# Fitting a minibinder to a putative pterin-4-alpha-carbinolamine dehydratase

The surface to be covered on this putative Roseobacteraceae enzyme combines a helical face, running from F40 to Q55, with a neighbouring strand, E62 to V66, and the loop residues at either end of it. A 68-residue minibinder meets the helical face with its second helix and pairs its third strand with the target's strand.

Target sequence: MTELLSRAELNTFVTPLENTGWTRTHDGHALSKTFVFADFVSAFDWMTRVARISQEMNHHPEWTNVYKTVAVTLTTHDANGLTMKDITLAQDMDKAANA

Starting binder: MEEIEVEGIRFTFEALDDDEEDKALLKELVKKVKEWIKEGKDPVEVLIEMRKFFKENGFDPIKFTWSS

All structures and outcomes here are a structural model's predictions, unverified by experiment. Every mutation is in the binder, and each mutant is built from and compared with the parent, the best design so far.

## The helical face and the strand beside it

Determine whether predicted binding rises after V44->L. No, it falls. The binder's V44 rests against target A51, R52 and Q55, whereas the leucine mutant cannot be placed reliably. The site may suit a compact side chain.

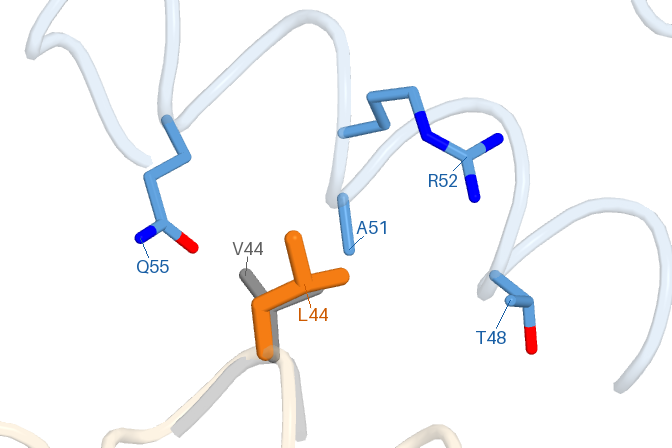
V44->L beside target T48, A51, R52 and Q55, with the old side chain gray, the new one orange and target residues blue. Only one of the repeated predictions is pictured each time, with dashes for its possible hydrogen bonds; the text counts only contacts that most of the models share.

What does V44->E + I62->L do to computed affinity? It lowers it. The binder's E44 forms a salt bridge with target R52 but gives up valine's packing on A51 and Q55, probably a poor trade. Binder position 62 only grazes the target either way, though its share of the loss is unknown.

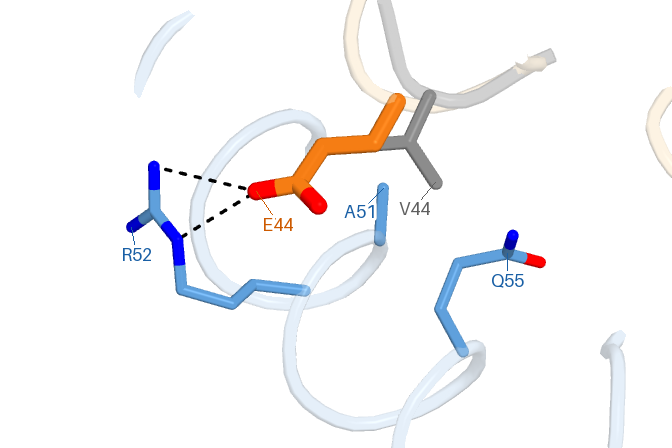
V44->E with target A51, R52 and Q55.

Is predicted binding diminished in the I48->S + F64->L mutant? Yes, greatly, and no dependable pose remains. The binder's I48 only skims target T48 and R52, while its F64 lies on target F44 and M47 and makes backbone hydrogen bonding with N65. Losing that ring is the likelier cause, but neither mutation is tested alone.

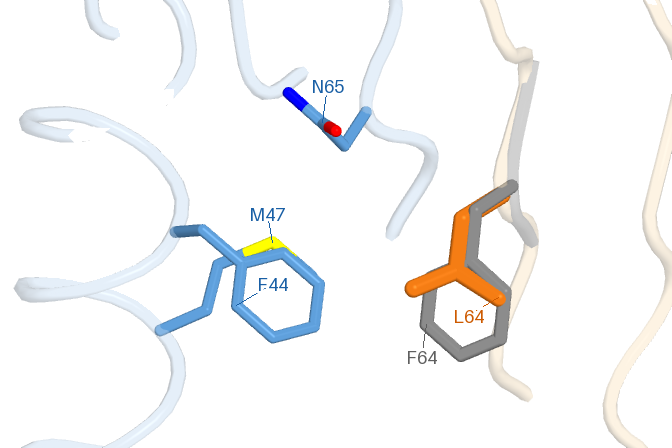
F64->L with target F44, M47 and N65.

Is the M50->I mutant expected to bind better than the parent? No, it is poorer. The binder's flexible methionine reaches target F44, which the shorter, branched isoleucine hardly meets. Binder R51 also stops packing on target D45, and new contacts with target F40, M47 and Y67 apparently fail to compensate.

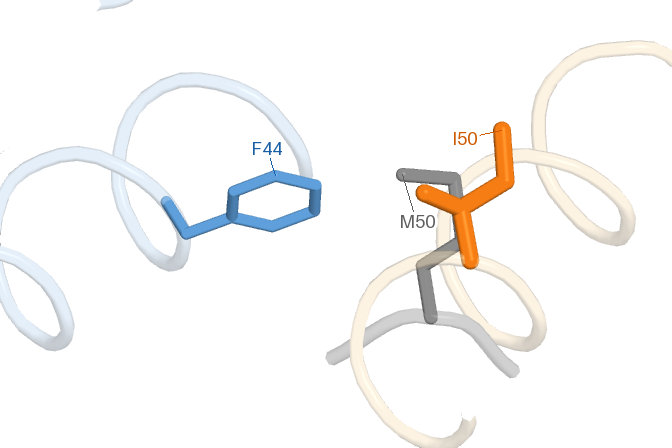
M50->I with target F44.

Would you expect L47->I + I62->L to loosen the binder's hold? Yes, in the model it loosens. Binder position 47 still touches target F44, and L62 now leans on target Y67, so the contacts do not explain the loss.

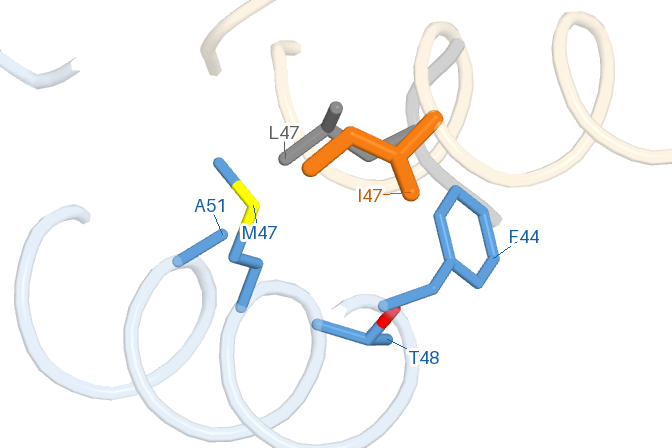
L47->I with target F44, M47, T48 and A51.

Which direction does predicted binding move with L47->F + S68->N? Sharply downward, leaving the pose uncertain. In the parent, L47 sits against target F44, and the terminal S68 merely brushes target H60. A ring at 47 may crowd the interface, although the two mutations cannot be separated.

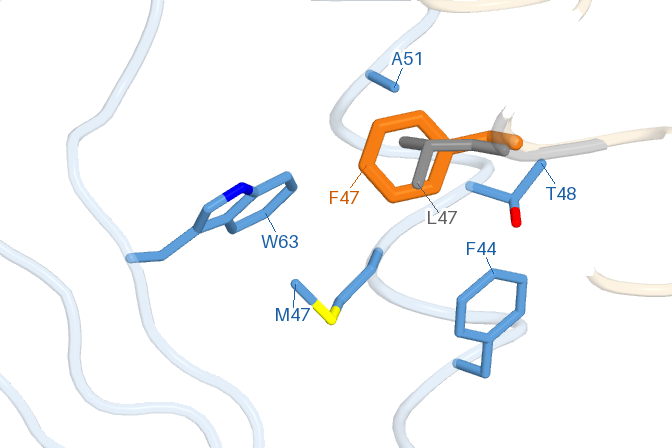
L47->F with target F44, M47, T48, A51 and W63.

## The binder's outer strands and the patch around target F40 and D45

Determine whether computed binding rises after E5->S + F11->L. No, it stays about flat. Neither binder position touches the target steadily, before or after, and a new contact between binder L16 and target V66 brings no evident benefit.

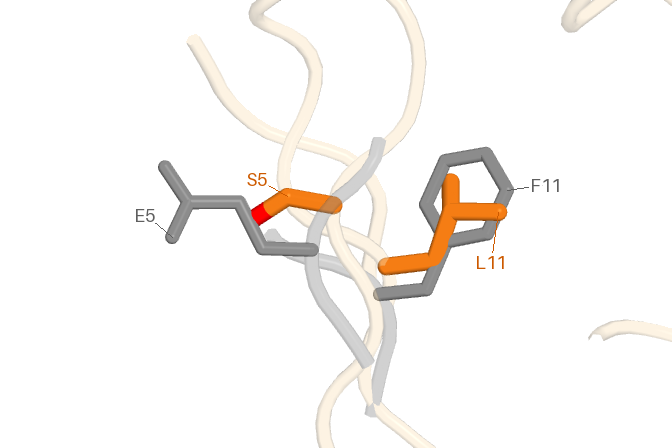
E5->S + F11->L, with no target residue near enough to draw.

What does D42->E + R51->F do to predicted affinity? Nothing meaningful. The binder's E42 keeps the hydrogen bond to target Q55. Its F51 gives up arginine's salt bridge with target D45 but extends the packing from F44 and D45 to V41 and T48. The added nonpolar contact may offset the lost charge pair.

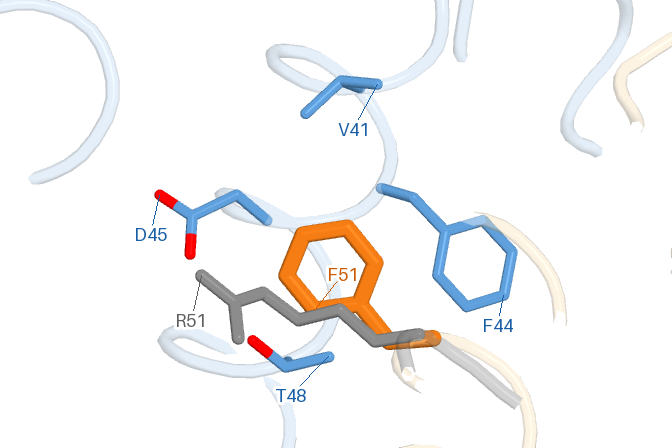
R51->F with target V41, F44, D45 and T48.

Is modelled binding diminished in the F59->Y mutant? No, it is essentially undiminished. The binder's F59 lies against target F40 and V41, while tyrosine makes no lasting contact. This loop contact therefore seems dispensable.

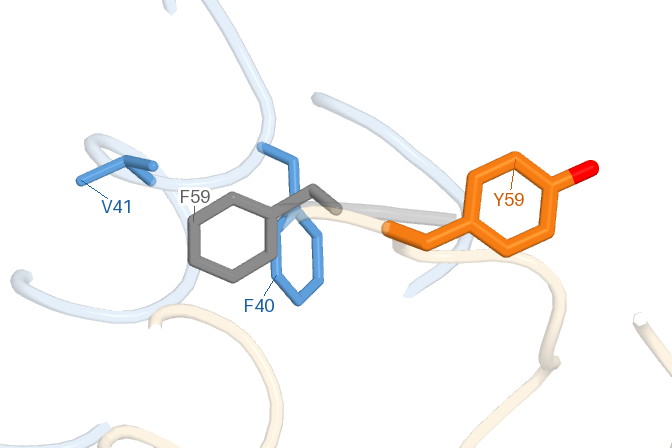
F59->Y with target F40 and V41.

Is the F54->I + F59->L mutant predicted to outdo the parent? No, it is the poorer binder. The binder's F54 spans target F40 and F44, but isoleucine reaches only F40. Its L59 loses target V41 and scarcely touches F40. Since the contacts of 59 seemed dispensable, suspicion falls on 54, without proof.

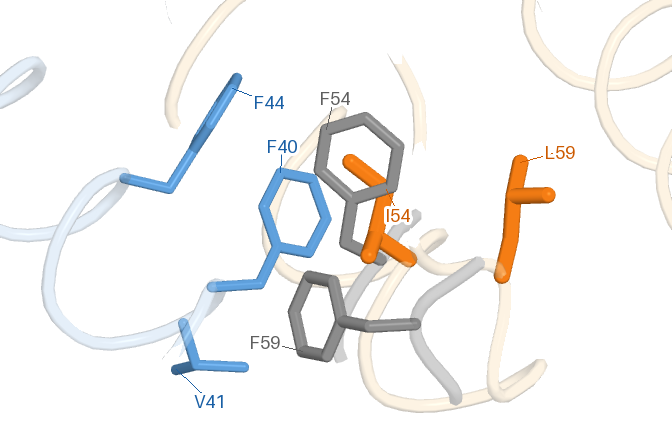
F54->I + F59->L with target F40, V41 and F44.

Would you expect R51->H + D60->E to loosen the hold? No, the model has it tightening, and this mutant becomes the parent. The binder's H51 loses the salt bridge to target D45 but packs on F44, D45 and T48. Its E60 reaches target F40, where the shorter aspartate had no stable contact, and its L47 picks up target M47. Either mutation could be responsible.

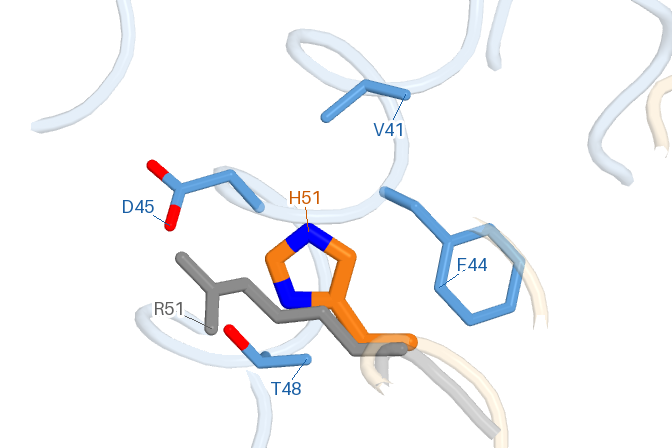
R51->H with target V41, F44, D45 and T48.

Which direction does computed binding move with H51->L? Upward, so leucine is carried forward. It stays against target F44 and D45, although its contact with T48 lapses, as does that of binder L47 with target M47. The gain may reflect how well leucine suits a helix and a nonpolar neighbour. Greasiness alone is a doubtful explanation, since the mutant carrying F51 gained nothing.

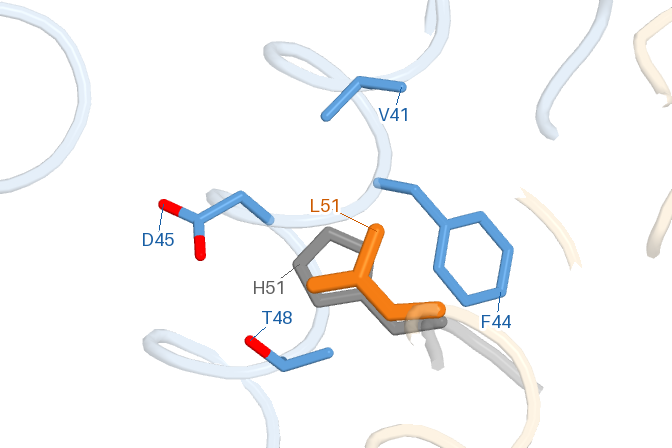
H51->L with target V41, F44, D45 and T48.

## The strand pairing and the rim of the helical face

Determine whether predicted binding rises after I48->E + W66->Q. Yes, it rises, and both mutations join the parent. The binder's E48 keeps isoleucine's contact with target T48 and adds a salt bridge to R52. Its Q66 gives up tryptophan's contacts with target A51 and H60, but retains the packing and backbone pairing with W63 and adds hydrogen bonding to it. Both new polar interactions could help, though neither is isolated here.

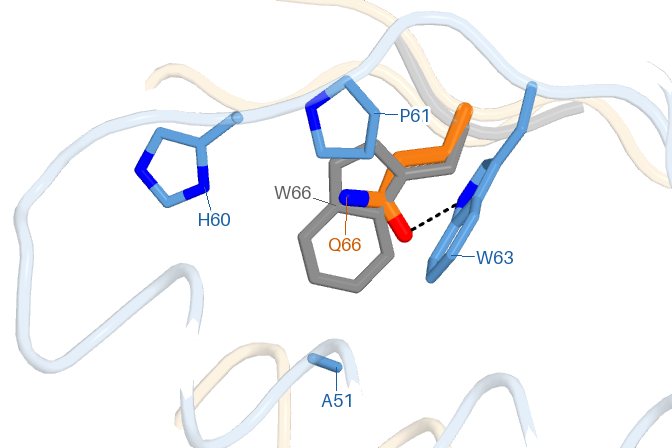
W66->Q with target A51, H60, P61 and W63.

What does P61->A do to modelled affinity? It raises it greatly, giving a new parent. Proline and alanine alike only graze target Y67, but the neighbouring binder residue I62 now settles onto target F40. Removing proline's backbone constraint may let the loop and the third strand seat better.

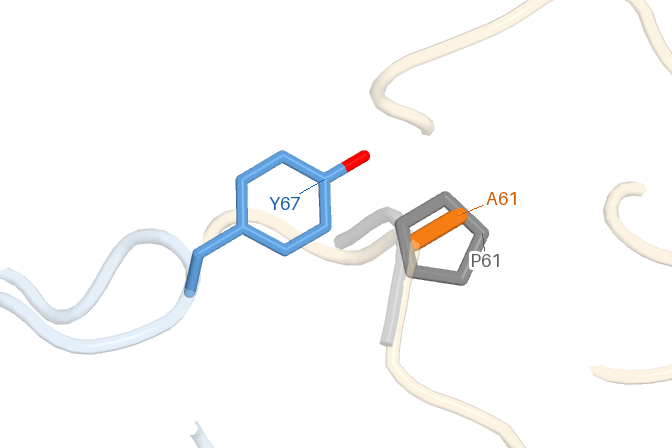
P61->A with target Y67.

Is predicted binding diminished in the Q66->H mutant? Yes, it is. Histidine keeps the same kinds of contact with target W63, and binder S67 gains target E62, but binder E48 and L51 both lose touch with target T48. A rigid ring at 66 may shift the binder slightly, which would also fit the earlier gain when tryptophan was replaced.

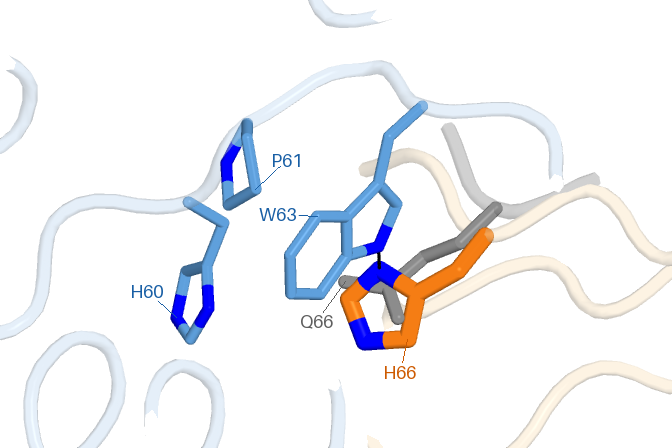
Q66->H with target H60, P61 and W63.

Is the K34->R + D42->T mutant expected to bind better than the parent? No, they are on par. Binder position 34 has no regular contact in either form. Threonine at 42 loses aspartate's hydrogen bond to target Q55, suggesting that this bond contributes little.

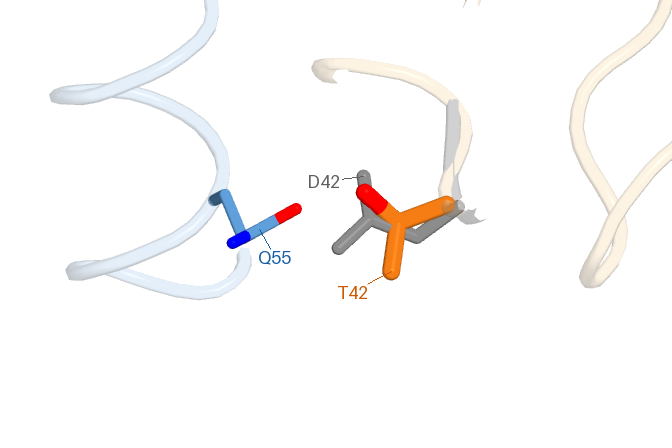
D42->T with target Q55.

Would you expect E48->K + K55->R to loosen the hold? No, the predicted hold is about unchanged. The binder's K48 still lies on target T48, but puts a positive charge near R52 in place of the salt bridge. Position 55 touches target V41 either way. Unless R55 compensates, the bridge matters little, which points toward Q66 as the source of the I48->E + W66->Q gain.

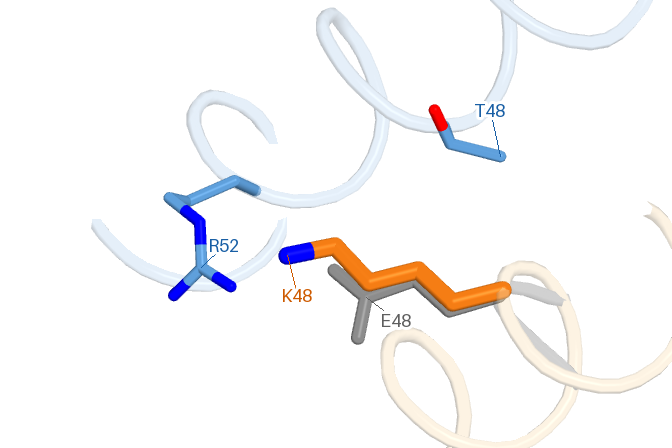
E48->K with target T48 and R52.

Which direction does computed binding move with F54->W? Downward. Tryptophan still covers target F40 and F44, but binder I62 loses its contact with F40. The larger ring may disturb the packing around it.

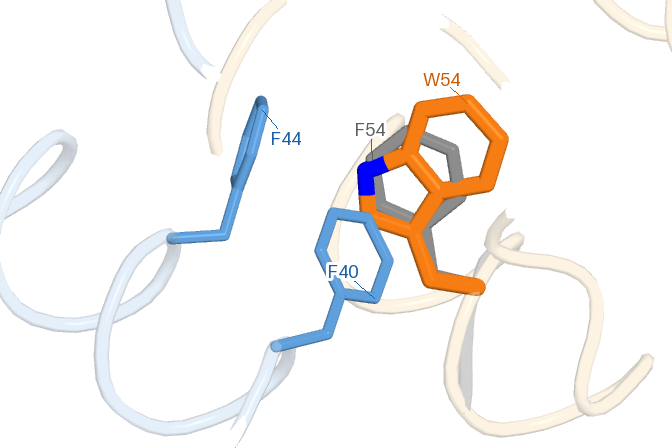
F54->W with target F40 and F44.

## The interface as a whole

The best design carries I48->E + R51->L + D60->E + P61->A + W66->Q. It is predicted to bind far better than the starting binder, and its interface is modelled with confidence.

Best design: MEEIEVEGIRFTFEALDDDEEDKALLKELVKKVKEWIKEGKDPVEVLEEMLKFFKENGFEAIKFTQSS

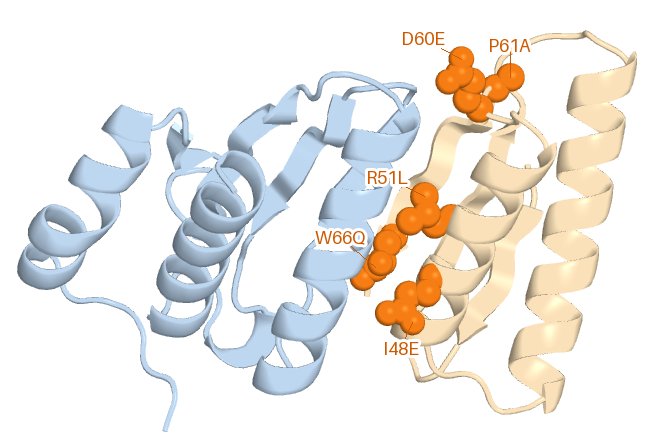
The whole final complex, with the target pale blue, the binder pale orange and side chains that differ from the start as orange spheres.

The predictions favor a closely fitted nonpolar cluster around target F40 and F44. In the binder, that means leucine at 47 and 51, methionine at 50 and phenylalanine at 54 and 64, with I62 resting on target F40. Compact valine at binder position 44 suits the site formed by target A51, R52 and Q55.

Along the target's strand, the favored arrangement pairs the backbones of binder F64 and Q66 with target N65 and W63. Glutamine is preferred to histidine at 66, and alanine strongly to proline at 61. Binder E60, which reaches target F40 and Y67, belongs to the best design but is never tested alone.

The salt bridges to target D45 and R52, the hydrogen bond to Q55 and the contacts of binder F59 all appear optional. What the predictions discourage is reshaping the core: every mutant that changes binder position 44, 47, 50, 54 or 64 fares worse, although several carry a second mutation that may share the blame.